# Side-chain swaps in a nanobody against an Erysipelotrichaceae repressor

Target, a transcriptional repressor from Erysipelotrichaceae (possibly one domain of it): MTYKHSKQRDMIMEFMQSMPGHASAEQIYEGMNQAGLKISLATIYRNLGILSDIQQVRKIPIDGDRFVYDKTSEPHYHFFCEKCHNLYDLEAPFDPEYQNQFTHDQVVGNIHSHEVVVKGVCKDCLDK

Starting nanobody, numbered sequentially rather than by an antibody scheme: EVQLVESGGGLVQAGGSLRLSCVASGIPIVFYTLAWYRQPPGNERDWVATISFDRTSYADSVKGRFTVSRDNAKNTLYLQMNSLEPEDTATYYCWDFHSKIWGQGTLVTVSS

Backbone model:
Amino acid sequence: MTYKHSKQRDMIMEFMQSMPGHASAEQIYEGMNQAGLKISLATIYRNLGILSDIQQVRKIPIDGDRFVYDKTSEPHYHFFCEKCHNLYDLEAPFDPEYQNQFTHDQVVGNIHSHEVVVKGVCKDCLDK
Amino acid sequence: EVQLVESGGGLVQAGGSLRLSCVASGIPIVFYTLAWYRQPPGNERDWVATISFDRTSYADSVKGRFTVSRDNAKNTLYLQMNSLEPEDTATYYCWDFHSKIWGQGTLVTVSS
């Protein structure tokens, strides 16, 4: 799929390189506006959708209808803490063959990717 | 280098109010989860409140009395403490879940 070049999309992608690994669209919006980059939230959602479609960022569901966007294109696994709502990168190595166990399910045609988000309570929240 | 500097502590009468500040440097706090902890004299450090971008949570002992907030433009975390009780006497610390860095603390003393 080919998208027209967009200066606003370039600005979003460049800003994401300066932020930590994951952020919601709302965090990206507020961070960009604090840096003097005035882009509407609607424009940020649209361009994050495009960046996800072309696999330059990863869109990670966390809870409910909420998502974070990961600037790292390399696949990896995540842990979501239900108490502090922080999303952590897991050090467990990504296994690209993990998805192959599903190829024999009758609904599956082709598998292109998989994502794992484990949920629970992080060690810092347990220790409180 | 990440640094967290708390301020705003002092002596206050029971029933009074106080607002603590934690100025962060080296991190833009809009992207991070931060918390307040407190250490009563002679006791272990206790969790008080946590703020992520869109959510807050509180220890049962402070619910309804304390409010955590932040000002991303000033890179500052706040703790508004109302209806203070002598049991709230402690050194208050801010904490960053990402860098695992503590501030130096600010002392709050609540007199009866």

All structures and binding outcomes here are computed predictions, not measurements.

## 1. D54N and F97Y

In the starting nanobody, the first baseline, D54 in CDR2 forms a salt bridge with target R66, and F97 in CDR3 rests against target D124 and C125. With both swaps, predicted affinity is essentially unchanged, so the baseline stays. Neutral N54 has no lasting contact, while Y97 also reaches target C84. Either the salt bridge is worth little here or gains elsewhere offset its loss.

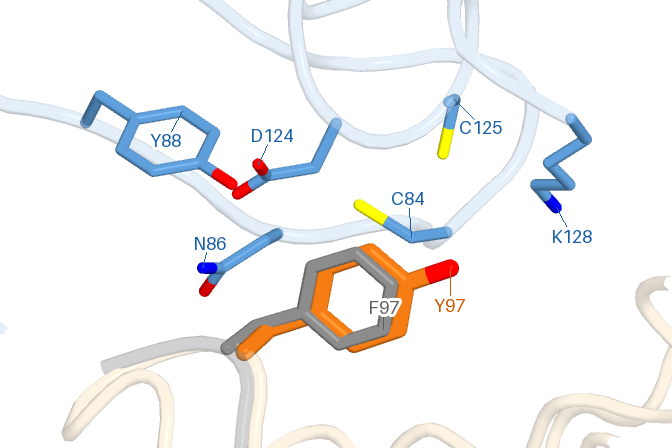
F97Y near target C84, D124 and C125, with the old side chain gray, the new one orange and target residues blue. The close-ups each come from a single predicted structure, whose polar contacts are dashed; the description keeps to bonds found in a majority of the models.

## 2. F31I and R55I

The nanobody's F31, in CDR1, lies against target F15, M19, P20, A23 and Q27. Its R55, in CDR2, pairs with target D63 and hydrogen-bonds to H85, though it sits near the like-charged R66. This mutant scores far below the baseline and is dropped. No reliable bound structure emerges. Losing an aromatic ring and a charged group together may weaken two parts of the interface, but their shares cannot be separated.

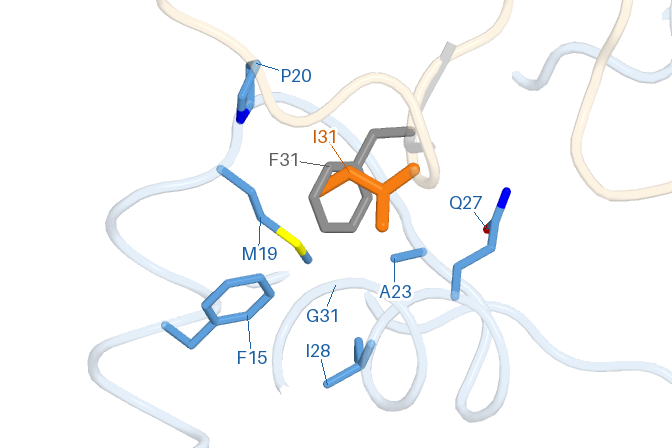
F31I with target F15, M19, P20, A23 and Q27.

## 3. P28M

P28, in the nanobody's CDR1, has no persistent contact with the target. The mutant is predicted to bind more tightly and becomes the baseline. M28 lies against target G31 and Q34, and the nanobody's T33 gains a hydrogen bond to the backbone of target C84. Glycine leaves room on a helix surface, which a long, flexible methionine can plausibly fill. Removing proline may also let the loop settle differently.

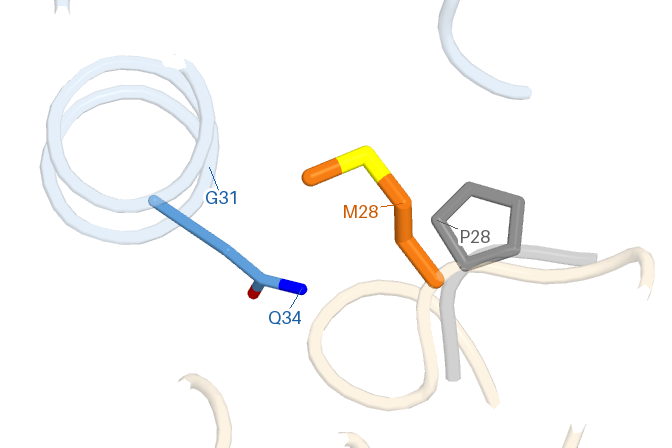
P28M beside target G31 and Q34.

## 4. V30Y and F31W

Both swaps enlarge CDR1 residues. V30 touches target E30 and makes a backbone hydrogen bond to Q27, while F31 covers the patch around target F15 and M19, now including I28 and G31. Predicted affinity falls, and neither swap is kept. Y30 spreads onto target G31 and Q34, which the nanobody's M28 loses, and W31 misses target I28 and G31. The larger rings appear to displace existing contacts, though either could be responsible.

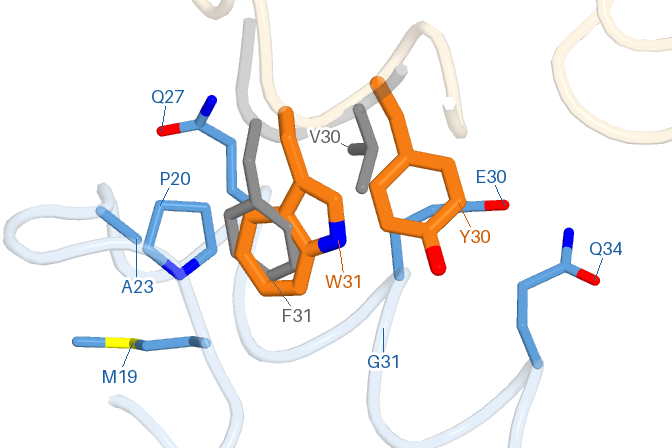
V30Y and F31W among target M19, P20, Q27, E30, G31 and Q34.

## 5. F97L and S99N

In CDR3, F97 touches target C84 and D124, whereas S99 has no regular partner. The mutant scores above the baseline, and both swaps carry forward. The contacts do not explain the gain: L97 only grazes target Y88 and D124, N99 has no partner either, and the nanobody's T33 loses its bond to target C84.

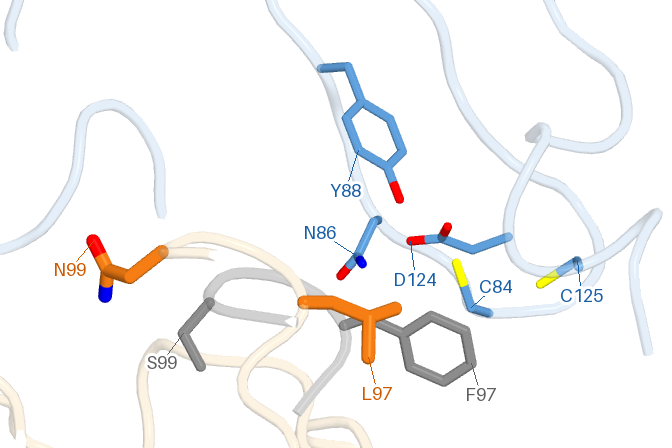
F97L and S99N, with target C84, Y88 and D124.

## 6. M28L and F31V

In CDR1, M28 reaches target F15, G31 and Q34, and F31 occupies the adjoining, largely nonpolar patch. This mutant is predicted to bind much more weakly and is set aside. L28 keeps only target F15, and V31 loses target A23, I28 and G31. The salt bridges from the nanobody's D54 and K100 also disappear. Both replacements are hydrophobic, so the problem is probably reach and shape.

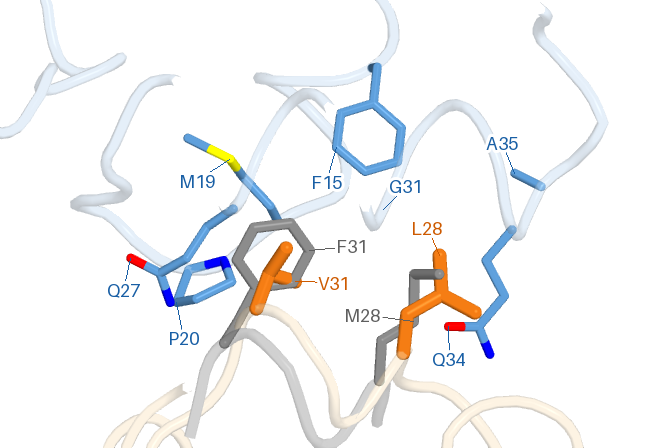
M28L and F31V near target F15, M19, P20, Q27, G31 and Q34.

## 7. Y32I and S52W

Y32 in CDR1 leans on target P20, and S52 in CDR2 just brushes target C84. Predicted affinity falls sharply, leaving the baseline in place. I32 has no stable contact. W52 reaches target I62 and H85, but the nanobody's R55 loses its hydrogen bond to H85. Aromatic rings stack well on proline, so removing the tyrosine may be costly, and tryptophan may crowd a site that previously held a small polar residue.

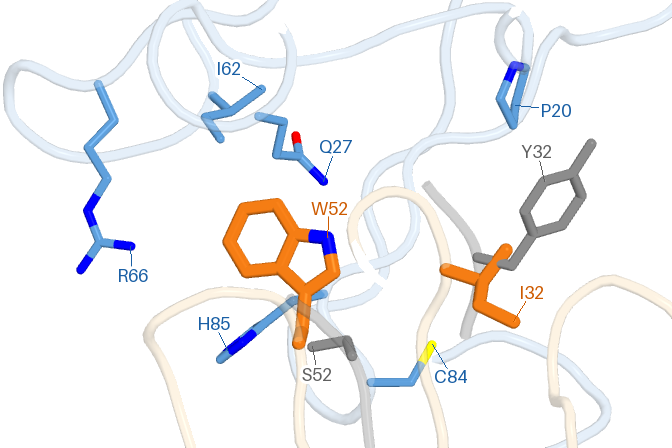
Y32I and S52W with target P20, I62, C84 and H85.

## 8. F31L and L97E

F31 spans the target's patch from F15 to G31, while L97 in CDR3 lightly touches target Y88 and D124. The mutant scores below the baseline and is not kept. L31 no longer reaches target A23, I28 or G31. E97 hydrogen-bonds to target Y88 but brings a negative charge close to D124. Thinner packing, charge repulsion or both could account for the decline.

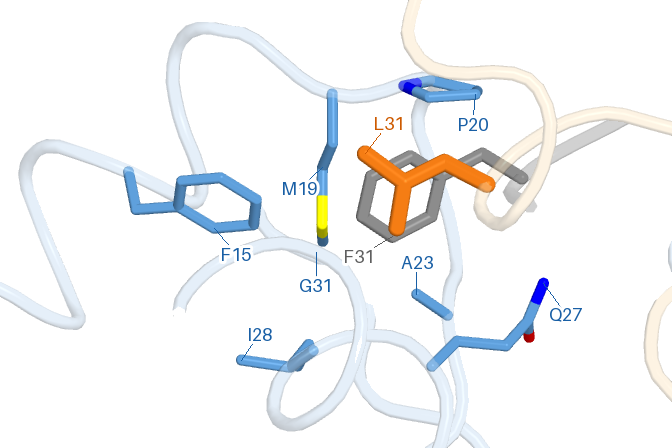
F31L facing target F15, M19, P20, A23, Q27, I28 and G31.

## 9. Y58F

This swap removes the hydroxyl from Y58, a CDR2 residue with no sustained target contact. The mutant scores about level with the baseline, which is retained. F58 likewise stays clear of the target, so the hydroxyl probably contributes little. A new hydrogen bond from framework N75 to target Q34 brings no evident benefit.

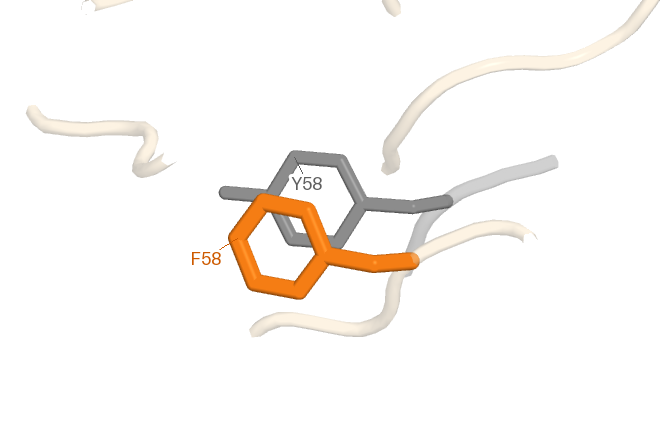
Y58F, with no target residue close enough to be drawn.

## 10. R55H and H98N

In the current baseline, R55 in CDR2 touches and hydrogen-bonds to target H85, and H98 in CDR3 only skims target N86. Predicted affinity rises, and this mutant becomes the baseline. H55 bonds to the backbone of target K83 and nestles against C84 and H85, while N98 hydrogen-bonds to target N86. Both compact polar side chains seem suited to this stretch of the target, but neither can be credited alone.

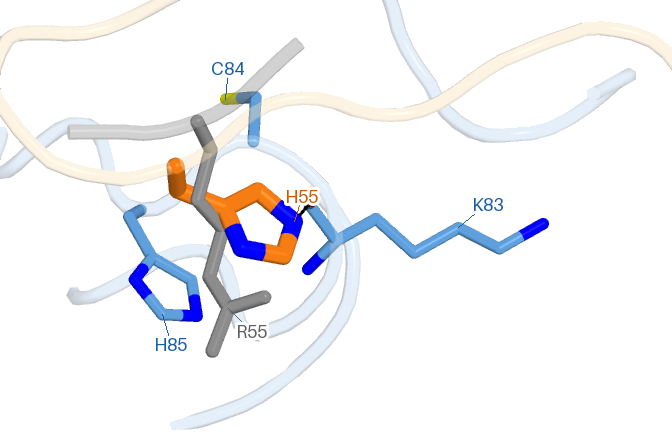
R55H beside target K83, C84 and H85.

## 11. Y32D and F53P

These swaps remove two aromatic rings: Y32 in CDR1, which meets target P20, and F53 in CDR2, which lies along target E26, Q27 and E30. The mutant scores far below the baseline and is discarded. D32 finds no steady partner, and P53 retains only target Q27. The rings probably supply useful surface coverage, since even polar side chains offer carbon atoms to pack against. Proline may also distort CDR2.

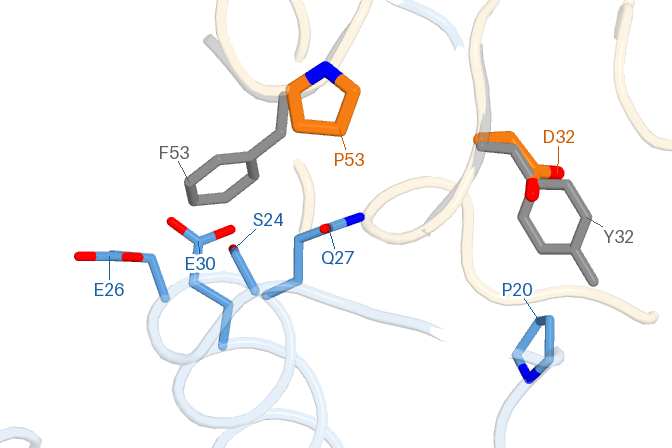
Y32D and F53P with target P20, E26, Q27 and E30.

## 12. F31L

Here the swap in CDR1 is made alone, at the ring that touches target F15, M19, P20, A23, Q27, I28 and G31. Predicted affinity drops steeply, so F31 stays. As in mutant 8, leucine loses target A23, I28 and G31. Farther away, the nanobody's T50 loses its hydrogen bond to target K128, and L97 lets go of target C84 and D124. This isolated change suggests that hydrophobicity is not enough: the site seems to need phenylalanine's broad, flat shape.

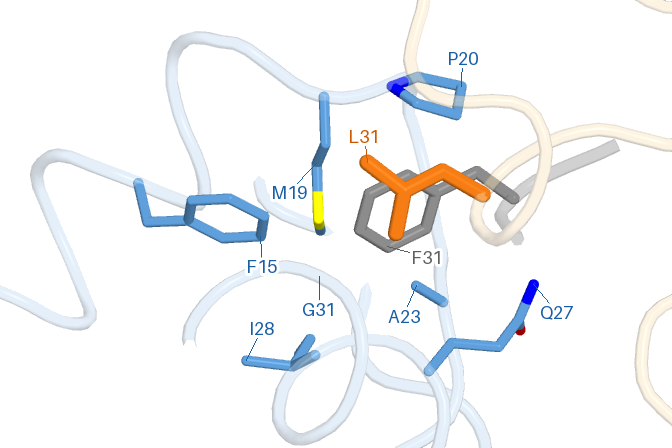
F31L alone, with target F15, M19, P20, A23, Q27, I28 and G31.

## 13. S52N and H55R

In CDR2, S52 makes only glancing contact with target C84 and H85. H55, which reverts to arginine, touches both and bonds to the backbone of target K83. The mutant is predicted to bind more tightly and takes over as the baseline.

N52 hydrogen-bonds to the backbone of target C84 and H85. R55 forms a salt bridge with target D63 and lies against H85 and the like-charged R66. In the framework, R70 gains a salt bridge to target E30. Asparagine's amide can both donate and accept hydrogen bonds, and may position the loop so that arginine reaches D63. The result also suggests that histidine at 55 is dispensable.

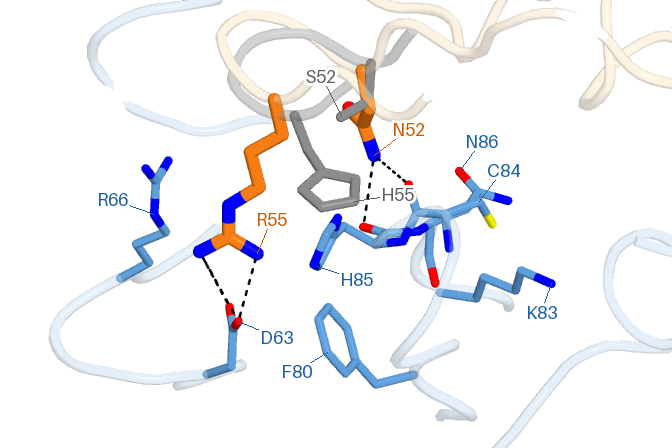
S52N and H55R among target D63, R66, C84 and H85.

## 14. T33S and N98L

T33 in CDR1 and N98 in CDR3 both hydrogen-bond to target N86. With these swaps the design is predicted to bind more weakly, and the baseline holds. S33 makes only faint contact with N86, and L98, whose side chain cannot hydrogen-bond, merely brushes target P20. The nanobody's N52 picks up a bond to N86, but this apparently does not replace the original partners.

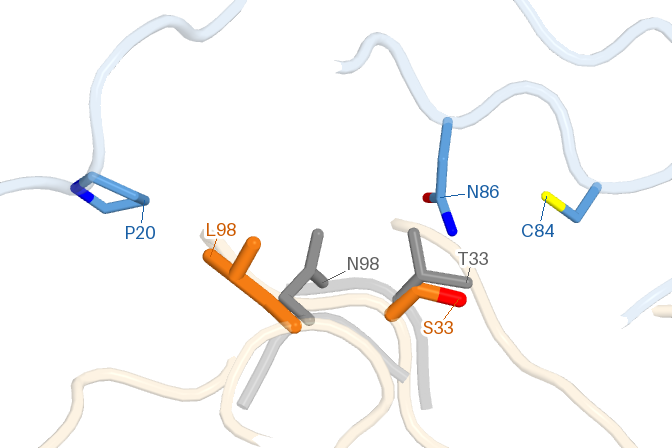
T33S and N98L near target P20, C84 and N86.

## 15. F31Y and L97F

F31 in CDR1 sits in the patch that includes target F15, I28 and G31, and L97 in CDR3 now rests against target Y88 and D124. The mutant scores far below the baseline, and both swaps are dropped. Y31 loses target I28 and G31, while F97 trades target Y88 for C125. Framework R70 and N72 both release target E30. The added hydroxyl may fit the patch poorly, but restoring F97 could also contribute, since its removal was part of the gain in mutant 5.

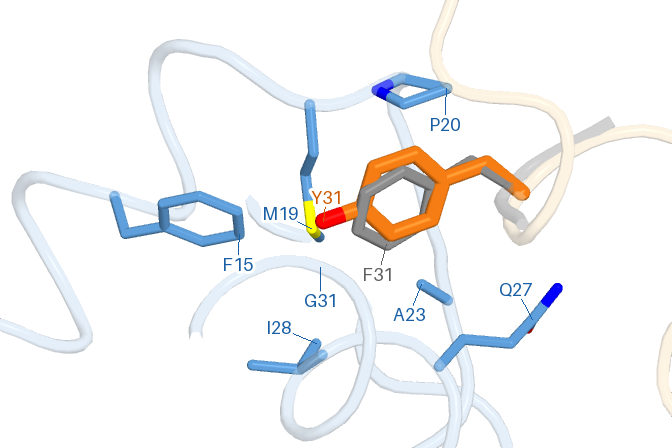
F31Y against target F15, M19, P20, A23, Q27, I28 and G31.

## 16. N52V

N52, in CDR2, hydrogen-bonds to the backbone of target C84 and H85. Replacing it with valine makes predicted affinity fall sharply, so asparagine remains. V52 only touches target C84, and the neighboring salt bridges, from D54 to target R66 and from R55 to target D63, both vanish. Valine is similar in size but has no polar side-chain atoms, which suggests that the amide's bonds help hold the whole loop against the target.

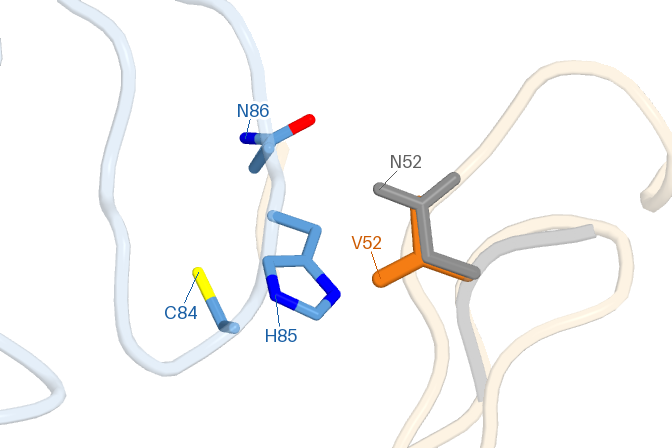
N52V beside target C84, H85 and N86.

## 17. N52F and R55G

Both swaps lie in CDR2, where N52 bonds to the backbone of target C84 and H85, and R55 pairs with target D63 while touching R66 and H85. The mutant is predicted to bind much more weakly and is not adopted. F52 contacts target C84 and H85 without the hydrogen bonds, and G55 has no lasting contact. This fits a polar requirement at 52, although losing arginine and loosening the loop with glycine may add to the cost.

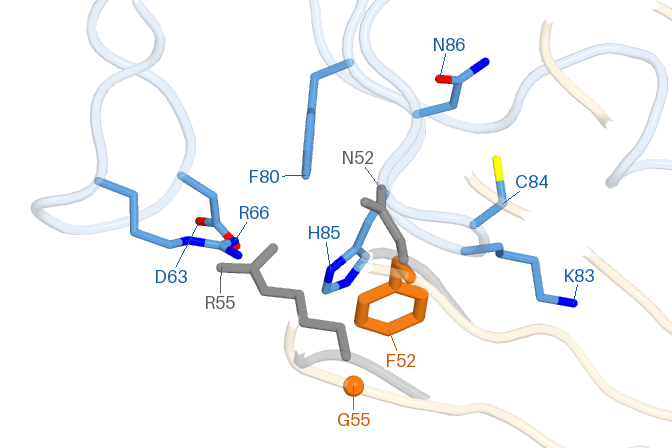
N52F and R55G with target D63, R66, C84 and H85.

## What this target wants from a binder

The best design overall is mutant 13, which carries P28M, S52N, F97L, H98N and S99N. It scores far above the starting nanobody, and its interface is predicted with confidence.

Final sequence: EVQLVESGGGLVQAGGSLRLSCVASGIMIVFYTLAWYRQPPGNERDWVATINFDRTSYADSVKGRFTVSRDNAKNTLYLQMNSLEPEDTATYYCWDLNNKIWGQGTLVTVSS

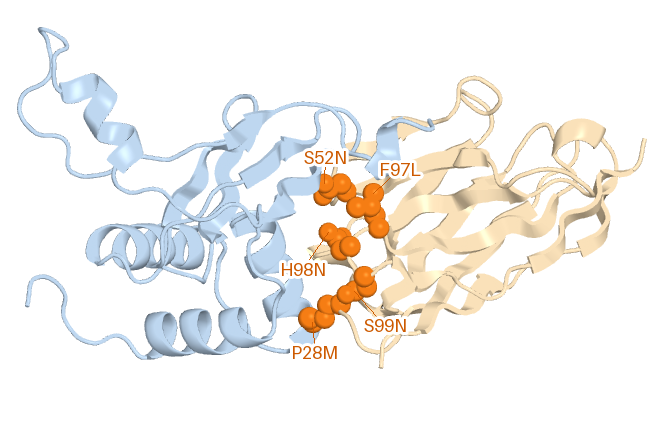
The whole final complex, with the target pale blue, the nanobody pale orange and the side chains that differ from the start as orange spheres.

In CDR1, the predictions favor phenylalanine at 31 against the target patch around F15, M19, P20 and I28, with flexible methionine at 28 reaching target G31 and Q34. Every mutant that replaces F31 scores lower, although only leucine is tested alone. The rings of Y32 and of CDR2's F53 also appear worth keeping, on evidence from paired swaps.

Along target C84 to N86, the predictions favor compact hydrogen-bonding side chains: asparagine at 52 for the backbone, and T33 and N98 for target N86. Around these sit the nanobody's modelled salt bridges, from D54 to target R66, R55 to target D63, R70 to target E30 and K100 to target D124. Their individual worth is uncertain, since mutants carrying N54 or H55 fare as well as or better than their baselines. Leucine is the favored residue at 97, though never tested alone, and the hydroxyl of Y58 seems unimportant.

The predictions argue most clearly against shrinking F31 or putting a hydrophobic residue at 52. More tentatively, they disfavor extra bulk at 30 and 31, a negative charge at 97 beside target D124, and removing the hydrogen-bond partners of target N86.